Client: Which surface of this bacterial DUF3168 domain-containing protein does my 64-residue minibinder cover?

Target: MVFFIKAISAAPPLLLHSRGIFILEKIMTNRNKYAAKMALKKQSRFAAGLVSERFPQVAGIVIHMTYYQKGPNPVLMLCTINIFPASYAYFEMDCMIKGCNGGGFDLTSVIADMVSTHKKVKKGDIVCRGKTDTHSSDHASISYDIAIQYNKDRHA

Starting binder: VIKEKYDPNSPVIQNAKFIIKGKPFEVKIDSRKGIIKIKFSKKDSPEDKKEVLELARKMRDNFV

Folding the sequences together gives this model.
């Protein structure tokens, strides 16, 4: 024990402890924003459960989508997403447009409604729920074509 | 062959095509393995390749 022990025994440094916590929070905030976002997404996927659990009559879901943006090149992406009985029943995507705040797309209600009515195919459009610096709520949209394969022998 | 983490609970993204300045880029994304494969031409600019890769990574990260 050296002279530093005299500083330790002088009293608990409540102010130093508070400063230490503040510094750690600042550092963790910058590095942990991405990790916290990814952890929340994993938690949300887990909380949604599996397709086989939530929609036991579903053998598979195929989503064809066209992703639209504003500007001279309105089509940003086309893709096909395959969702299996072992997949999470999680149908959200983040917005890919730079500067979008709170954006994304959620097809959960569309898919849940299709399953509840035993609908096989649904086409539609959905707009990004976020905003850009220009306050445009239509800066991004998805045109979707959802096909659901149902198990022949199963009921919910 | 590198064995990636297999996640059977992730969807599979197929036939992805990104359009940059009116030019299509074909992308394959396997969210189960975290793999992105992109076909580039030698005529494609480095800036466009970077943008396509960033977009493909964002799409993959929706599902990992």
């Amino acid at each position: 024990m050296v002279f530093f022990i005299k500083a330790i025994s002088a009293a608990p440094p409540l102010l130093l402890h508070s400063r230490g916590i503040f510094i750690l929070e600042k550092i963790m905030t910058n590095r942990n924003k991405y990790a916290a976002k990814m952890a929340l997404k994993k938690q949300s996927r887990f909380a949604a459960g599996l397709v086989s659990e939530r929609f036991p009559q579903v053998a598979g879901i195929v989503i064809h989508m066209t992703y639209y943006q504003k500007g001279p090149n309105p089509v940003l992406m086309l893709c096909t997403i395959n969702i299996f009985p072992a997949s999470y029943a999680y149908f959200e995507m983040d917005c890919m447009i730079k500067g979008c705040n709170g954006g994304g797309f959620d097809l959960t209600s569309v898919i849940a409604d299709m399953v509840s009515t035993h609908k096989k195919v649904k086409k539609g459009d959905i707009v990004c729920r976020g905003k850009t610096d220009t306050h445009s709520s239509d800066h991004a949209s998805i045109s979707y074509d959802i096909a659901i394969q149902y198990n022949k022998d199963r009921h919910a | 062959v590198i064995k990636e983490k297999y996640d059977p609970n992730s969807p599979v993204i197929q036939n992805a095509k990104f359009i940059i300045k009116g030019k299509p880029f074909e992308v394959k994304i396997d969210s189960r393995k975290g793999i992105i494969k992109i076909k580039f031409s030698k005529k494609d600019s480095p800036e466009d390749k970077k943008e396509v890769l960033e977009l493909a990574r964002k799409m993959r990260d929706n599902f990992v």

Consultant: It covers an exposed strand, target L76 to I83, pairing with it through its own second strand. The binder's helix lies against target M77, I81, M93 and M96 and reaches target Y34, K41 and R45. All structures and effects described here come from computation, not measurement. Each design is compared with the parent, the best one so far.

Client: What does the binder mutation I19V do?

Consultant: It ranks about the same. This strand position keeps its backbone hydrogen bond to target L76, but the shorter valine rests only against target V75, losing the L76 packing, and the pose shifts.

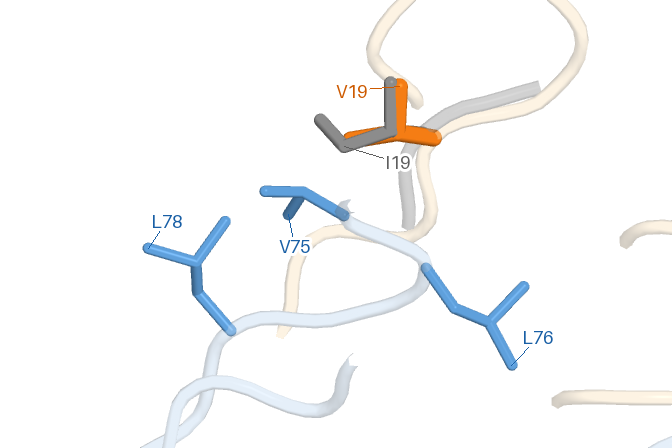
I19V beside target V75, L76 and L78, with the old side chain gray, the new one orange and target residues blue. In every panel, a dashed line is a polar contact in that particular model; the discussion ignores those that don't recur across predictions.

Client: And A16P, in the same strand?

Consultant: Predicted binding is essentially unchanged. Both residues only graze target L78 and C79. The binder moves, gaining contacts through I13 and I20 while losing others, which may balance out.

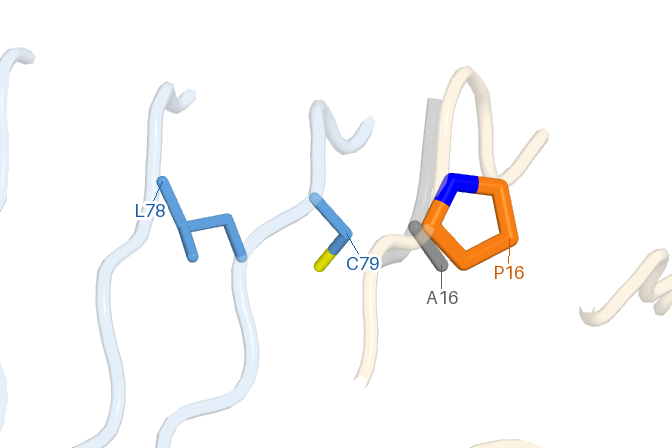
A16P with target L78 and C79.

Client: What about F63D, in the helix?

Consultant: It ranks level with the parent. Aspartate gives up the ring's packing against target I81 and M93, and the pose changes. The contacts don't explain why that loss is tolerated.

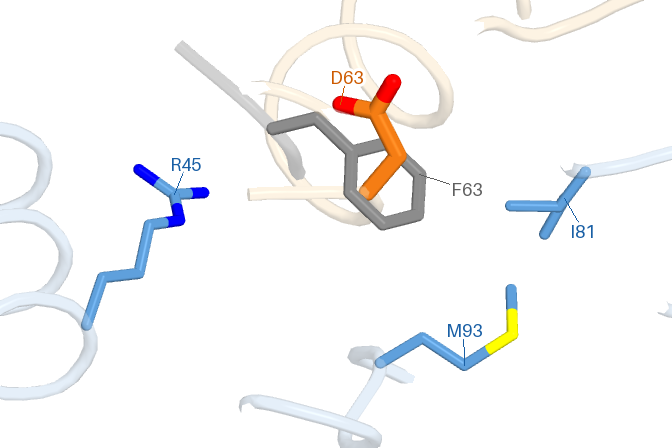
F63D with target R45, I81 and M93.

Client: How does R32K fare?

Consultant: The calculation has no real preference. The loop arginine leans on target F84, whereas lysine finds no lasting partner.

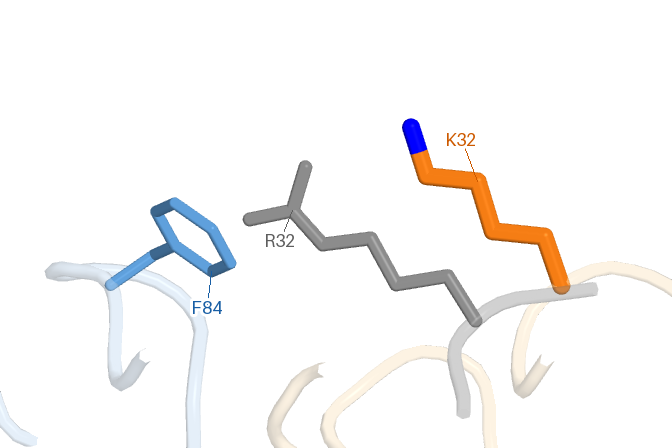
R32K with target F84.

Client: And R32I?

Consultant: The ranking hardly moves. Isoleucine also loses target F84, while binder K58 gains a hydrogen bond to the target M96 backbone. The arginine's contact seems dispensable in this parent.

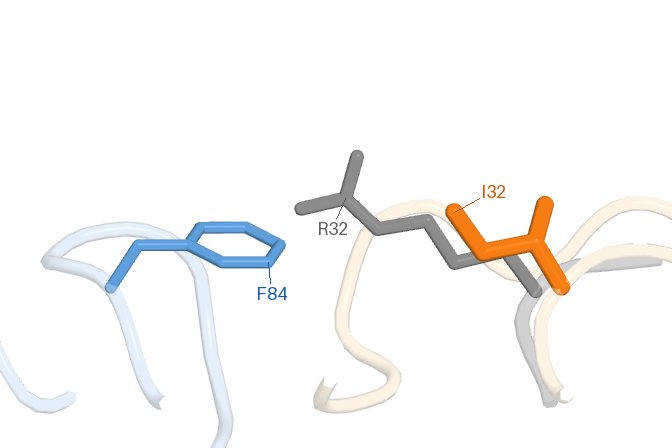
R32I with target F84.

Client: What happens with S41K?

Consultant: This design ranks better and becomes the parent. Neither serine nor lysine in this binder loop touches the target consistently, so contacts don't account for the gain.

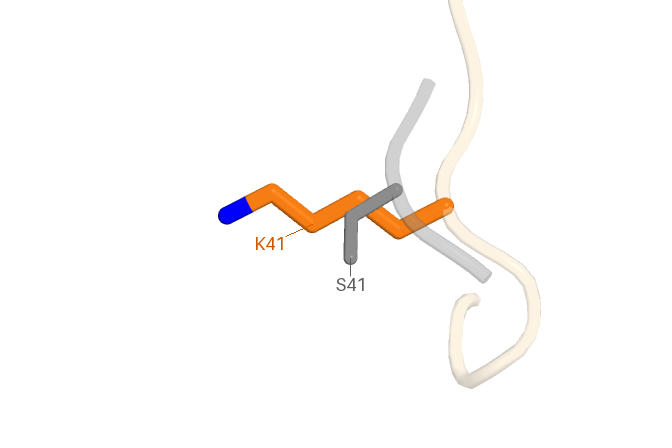
The binder's S41K mutation.

Client: What about P8S?

Consultant: It is predicted to bind worse. The loop proline brushes target A86, and serine brushes target F84 instead. With so little contact, lost loop stiffness is a possible cause.

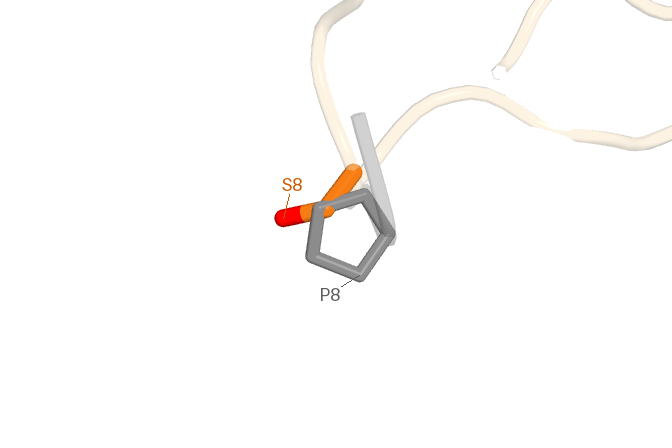
The binder's P8S mutation.

Client: And G22N?

Consultant: The calculation disfavors it. Glycine's backbone hydrogen-bonds to target N73, while asparagine makes no stable contact. This loop may need a shape that glycine adopts most easily.

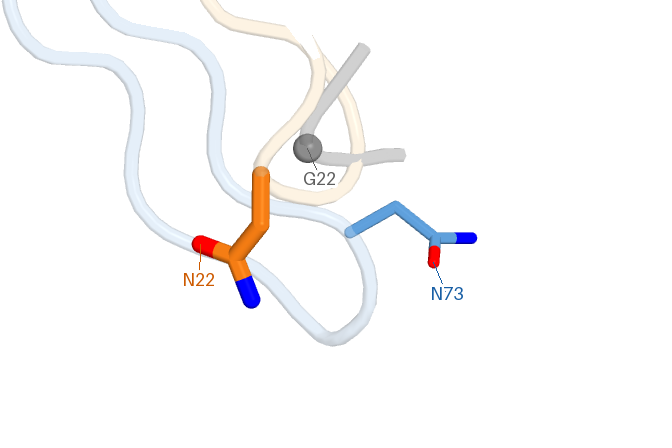
G22N with target N73.

Client: What does I19V do with S41K present?

Consultant: Here it ranks worse. Valine again loses the packing against target L76, and binder M59 replaces F18 against target M96. A mutation that is neutral in one parent can be costly in another.

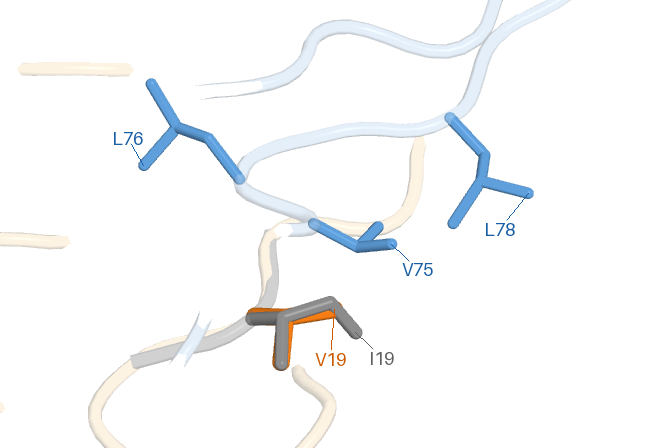
I19V with target V75, L76 and L78.

Client: How about F63I?

Consultant: It is a far poorer predicted binder. Isoleucine keeps target I81 but loses target M93, and binder F18 and M59 each lose packing too. The ring may support this hydrophobic cluster, though only in some settings, since the starting design tolerates aspartate.

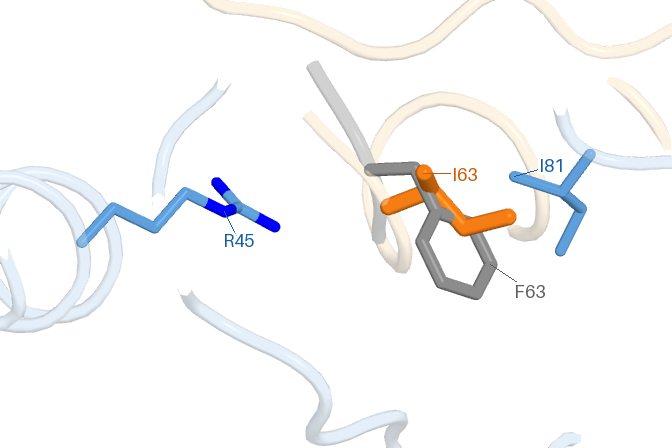
F63I with target R45 and I81, the old binder laid onto the new pose.

Client: What does E26P do?

Consultant: It is favored by the calculation and joins S41K in the parent. Neither residue at this third-strand position holds the target, but binder K17 now packs against target L78, and binder D61 against target Y34. The benefit is presumably indirect.

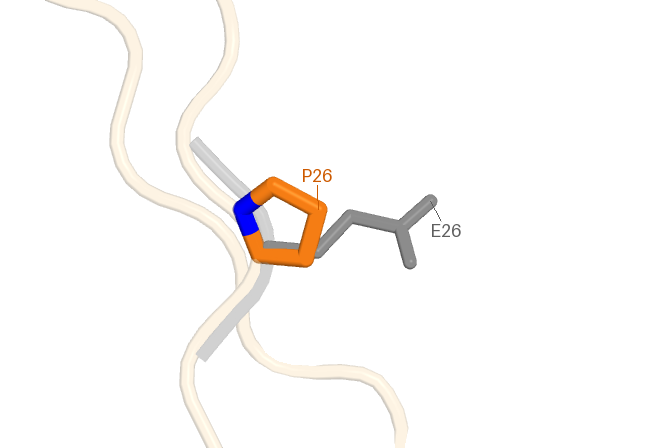
The binder's E26P mutation.

Client: And G22H?

Consultant: It ranks far worse. The bond to target N73 disappears, the binder shifts, and its K17 and I19 lose packing along the target strand. Disturbing the loop seems to unsettle the adjoining strand.

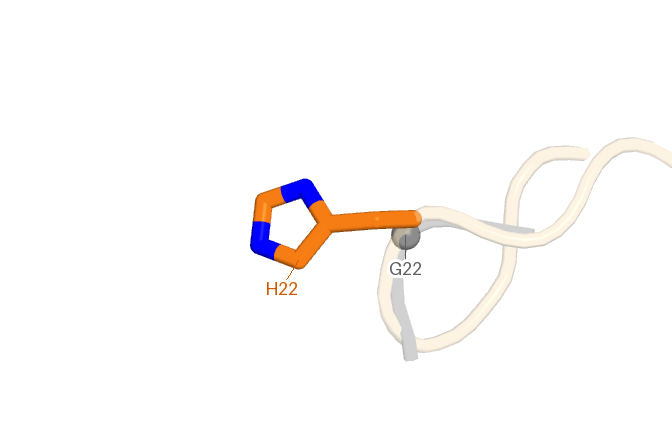
G22H, with the old binder laid onto the new pose.

Client: What about R32E?

Consultant: We expect a weaker binder. Arginine only skims target F84 in this parent, and glutamate makes no persistent contact. Since lysine and isoleucine are tolerated in the starting design, the negative charge or the changed parent may be responsible.

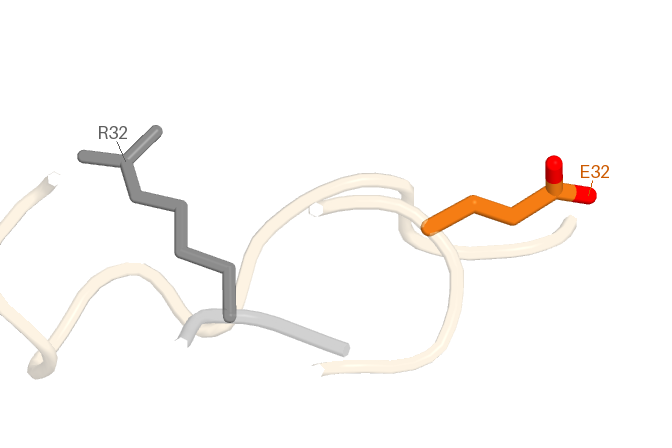
R32E, with the old binder laid onto the new pose.

Client: How does M59Q fare?

Consultant: It is predicted to bind better and is carried forward. In this helix position, methionine touches target M77, while glutamine touches both M77 and M96, so a polar side chain can supply packing too. Binder S10 also takes over from N9 at target Y88, and binder P11 meets target A86. Either region could contribute.

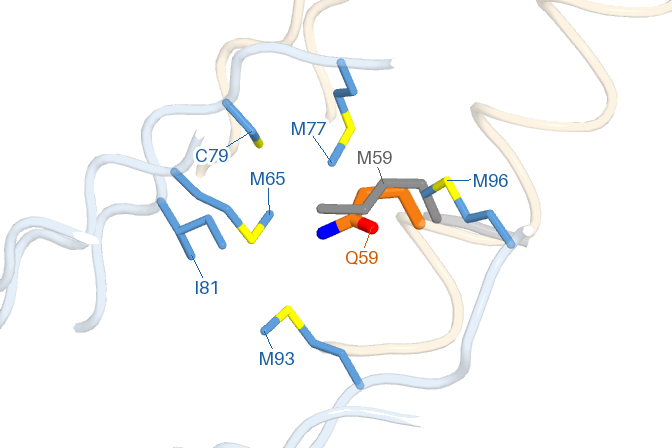
M59Q with target M65, M77, C79, I81, M93 and M96.

Client: And I19Y?

Consultant: That design ranks worse. Tyrosine keeps isoleucine's contacts and adds target L78, but binder S10 and P11 lose their new contacts as N9 returns to target Y88. Extra local packing may come at a cost elsewhere.

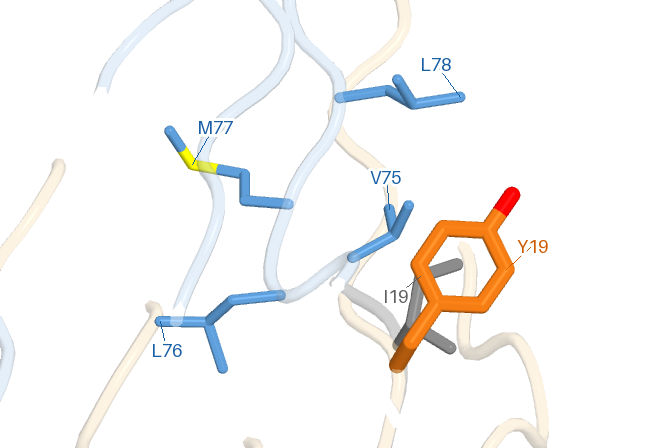
I19Y with target V75, L76, M77 and L78.

Client: What about Q14N?

Consultant: It is strongly disfavored. Glutamine lies against target I81, whereas the shorter asparagine makes a backbone hydrogen bond with target T80. The pose shifts and binder S10 leaves target Y88. Glutamine's reach may help keep the strands aligned.

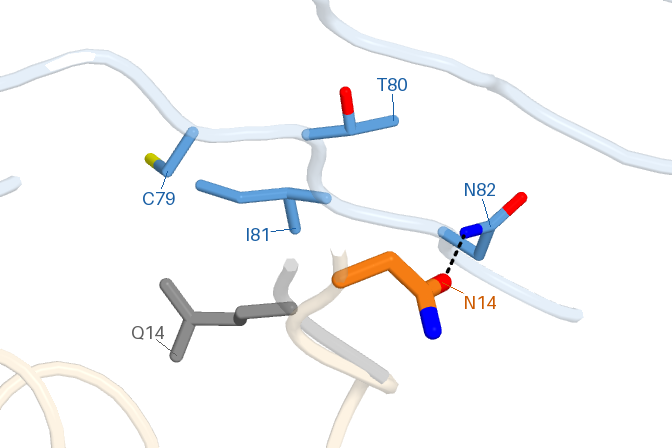
Q14N with target C79, T80, I81 and N82.

Client: And L55F, in the helix?

Consultant: It is expected to be a much weaker binder. Leucine touches target M96, and phenylalanine adds target L76 and M77. However, the binder moves and loses the S10 and P11 contacts with target Y88 and A86, suggesting the ring is too bulky for the parent's fit.

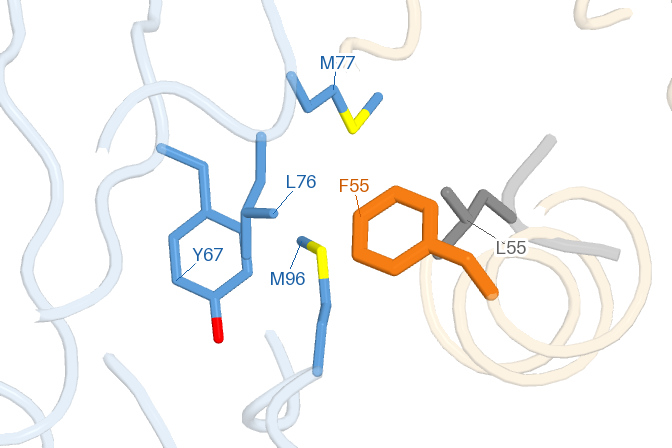
L55F with target Y67, L76, M77 and M96.

Client: What does K17D do?

Consultant: It ranks about the same, so the parent stays. Aspartate loses the packing against target L78 but keeps the backbone hydrogen bond to it, which is probably what matters at this strand position.

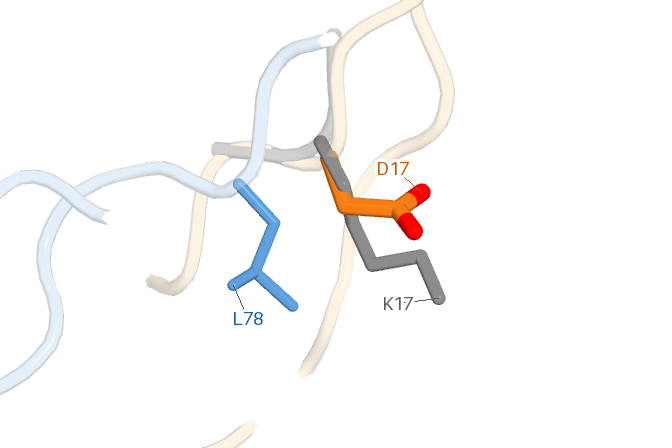
K17D with target L78.

Client: And G22L?

Consultant: It ranks far worse. No reliable pose emerges, so nothing can be said about what replaces glycine's bond to target N73. Together with asparagine and histidine, leucine suggests this loop accommodates side chains poorly.

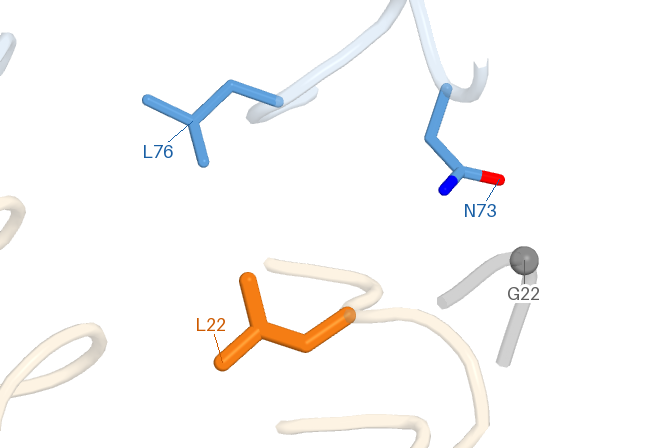
G22L laid onto the parent's pose, with target N73 and L76.

Client: Which design is best overall?

Consultant: S41K+E26P+M59Q, which ranks far better than the start and has a confidently predicted interface.

Its sequence: VIKEKYDPNSPVIQNAKFIIKGKPFPVKIDSRKGIIKIKFKKKDSPEDKKEVLELARKQRDNFV

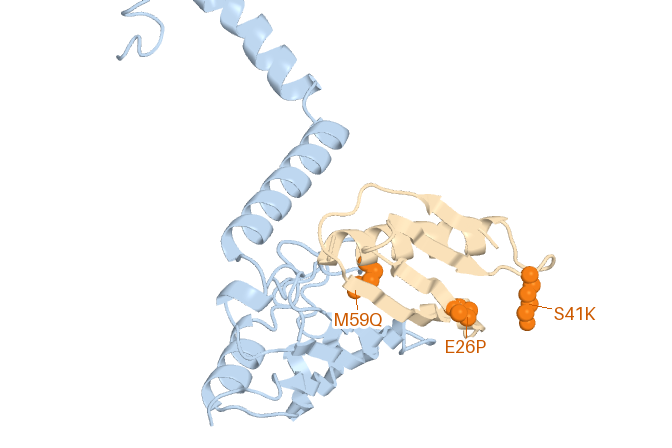
The final complex, with the target pale blue, the binder pale orange and the S41K+E26P+M59Q side chains as orange spheres.

Client: What does this target want from a binder?

Consultant: The predictions favor a strand that pairs with the target's backbone. In the best design, binder I13, N15, K17 and I19 bond to target N82, T80, L78 and L76, respectively. Along that strand, they prefer glutamine at 14, reaching target I81, and isoleucine at 19 over valine or tyrosine, while 17 accepts either charge. At one end, binder G22 bonds to target N73. At the other, binder S10 and P11 meet target A86 to Y88, with proline preferred to serine at binder position 8.

On the helix, they favor leucine at 55 and glutamine at 59, which join binder F18 over the patch formed by target M77 and M96, and phenylalanine at 63 against target I81 and M93. Binder D61, N62 and V64 add hydrogen bonds around target Y34, K41 and R45, though no mutation here tests them. Away from the interface, lysine at binder position 41 and proline at 26 are favored.

The predictions argue against replacing G22, shortening Q14, or placing glutamate at 32, isoleucine at 63, or aromatic rings at 19 or 55. Those rings touch more target residues yet rank worse, so judge a mutation by the fit of the whole interface.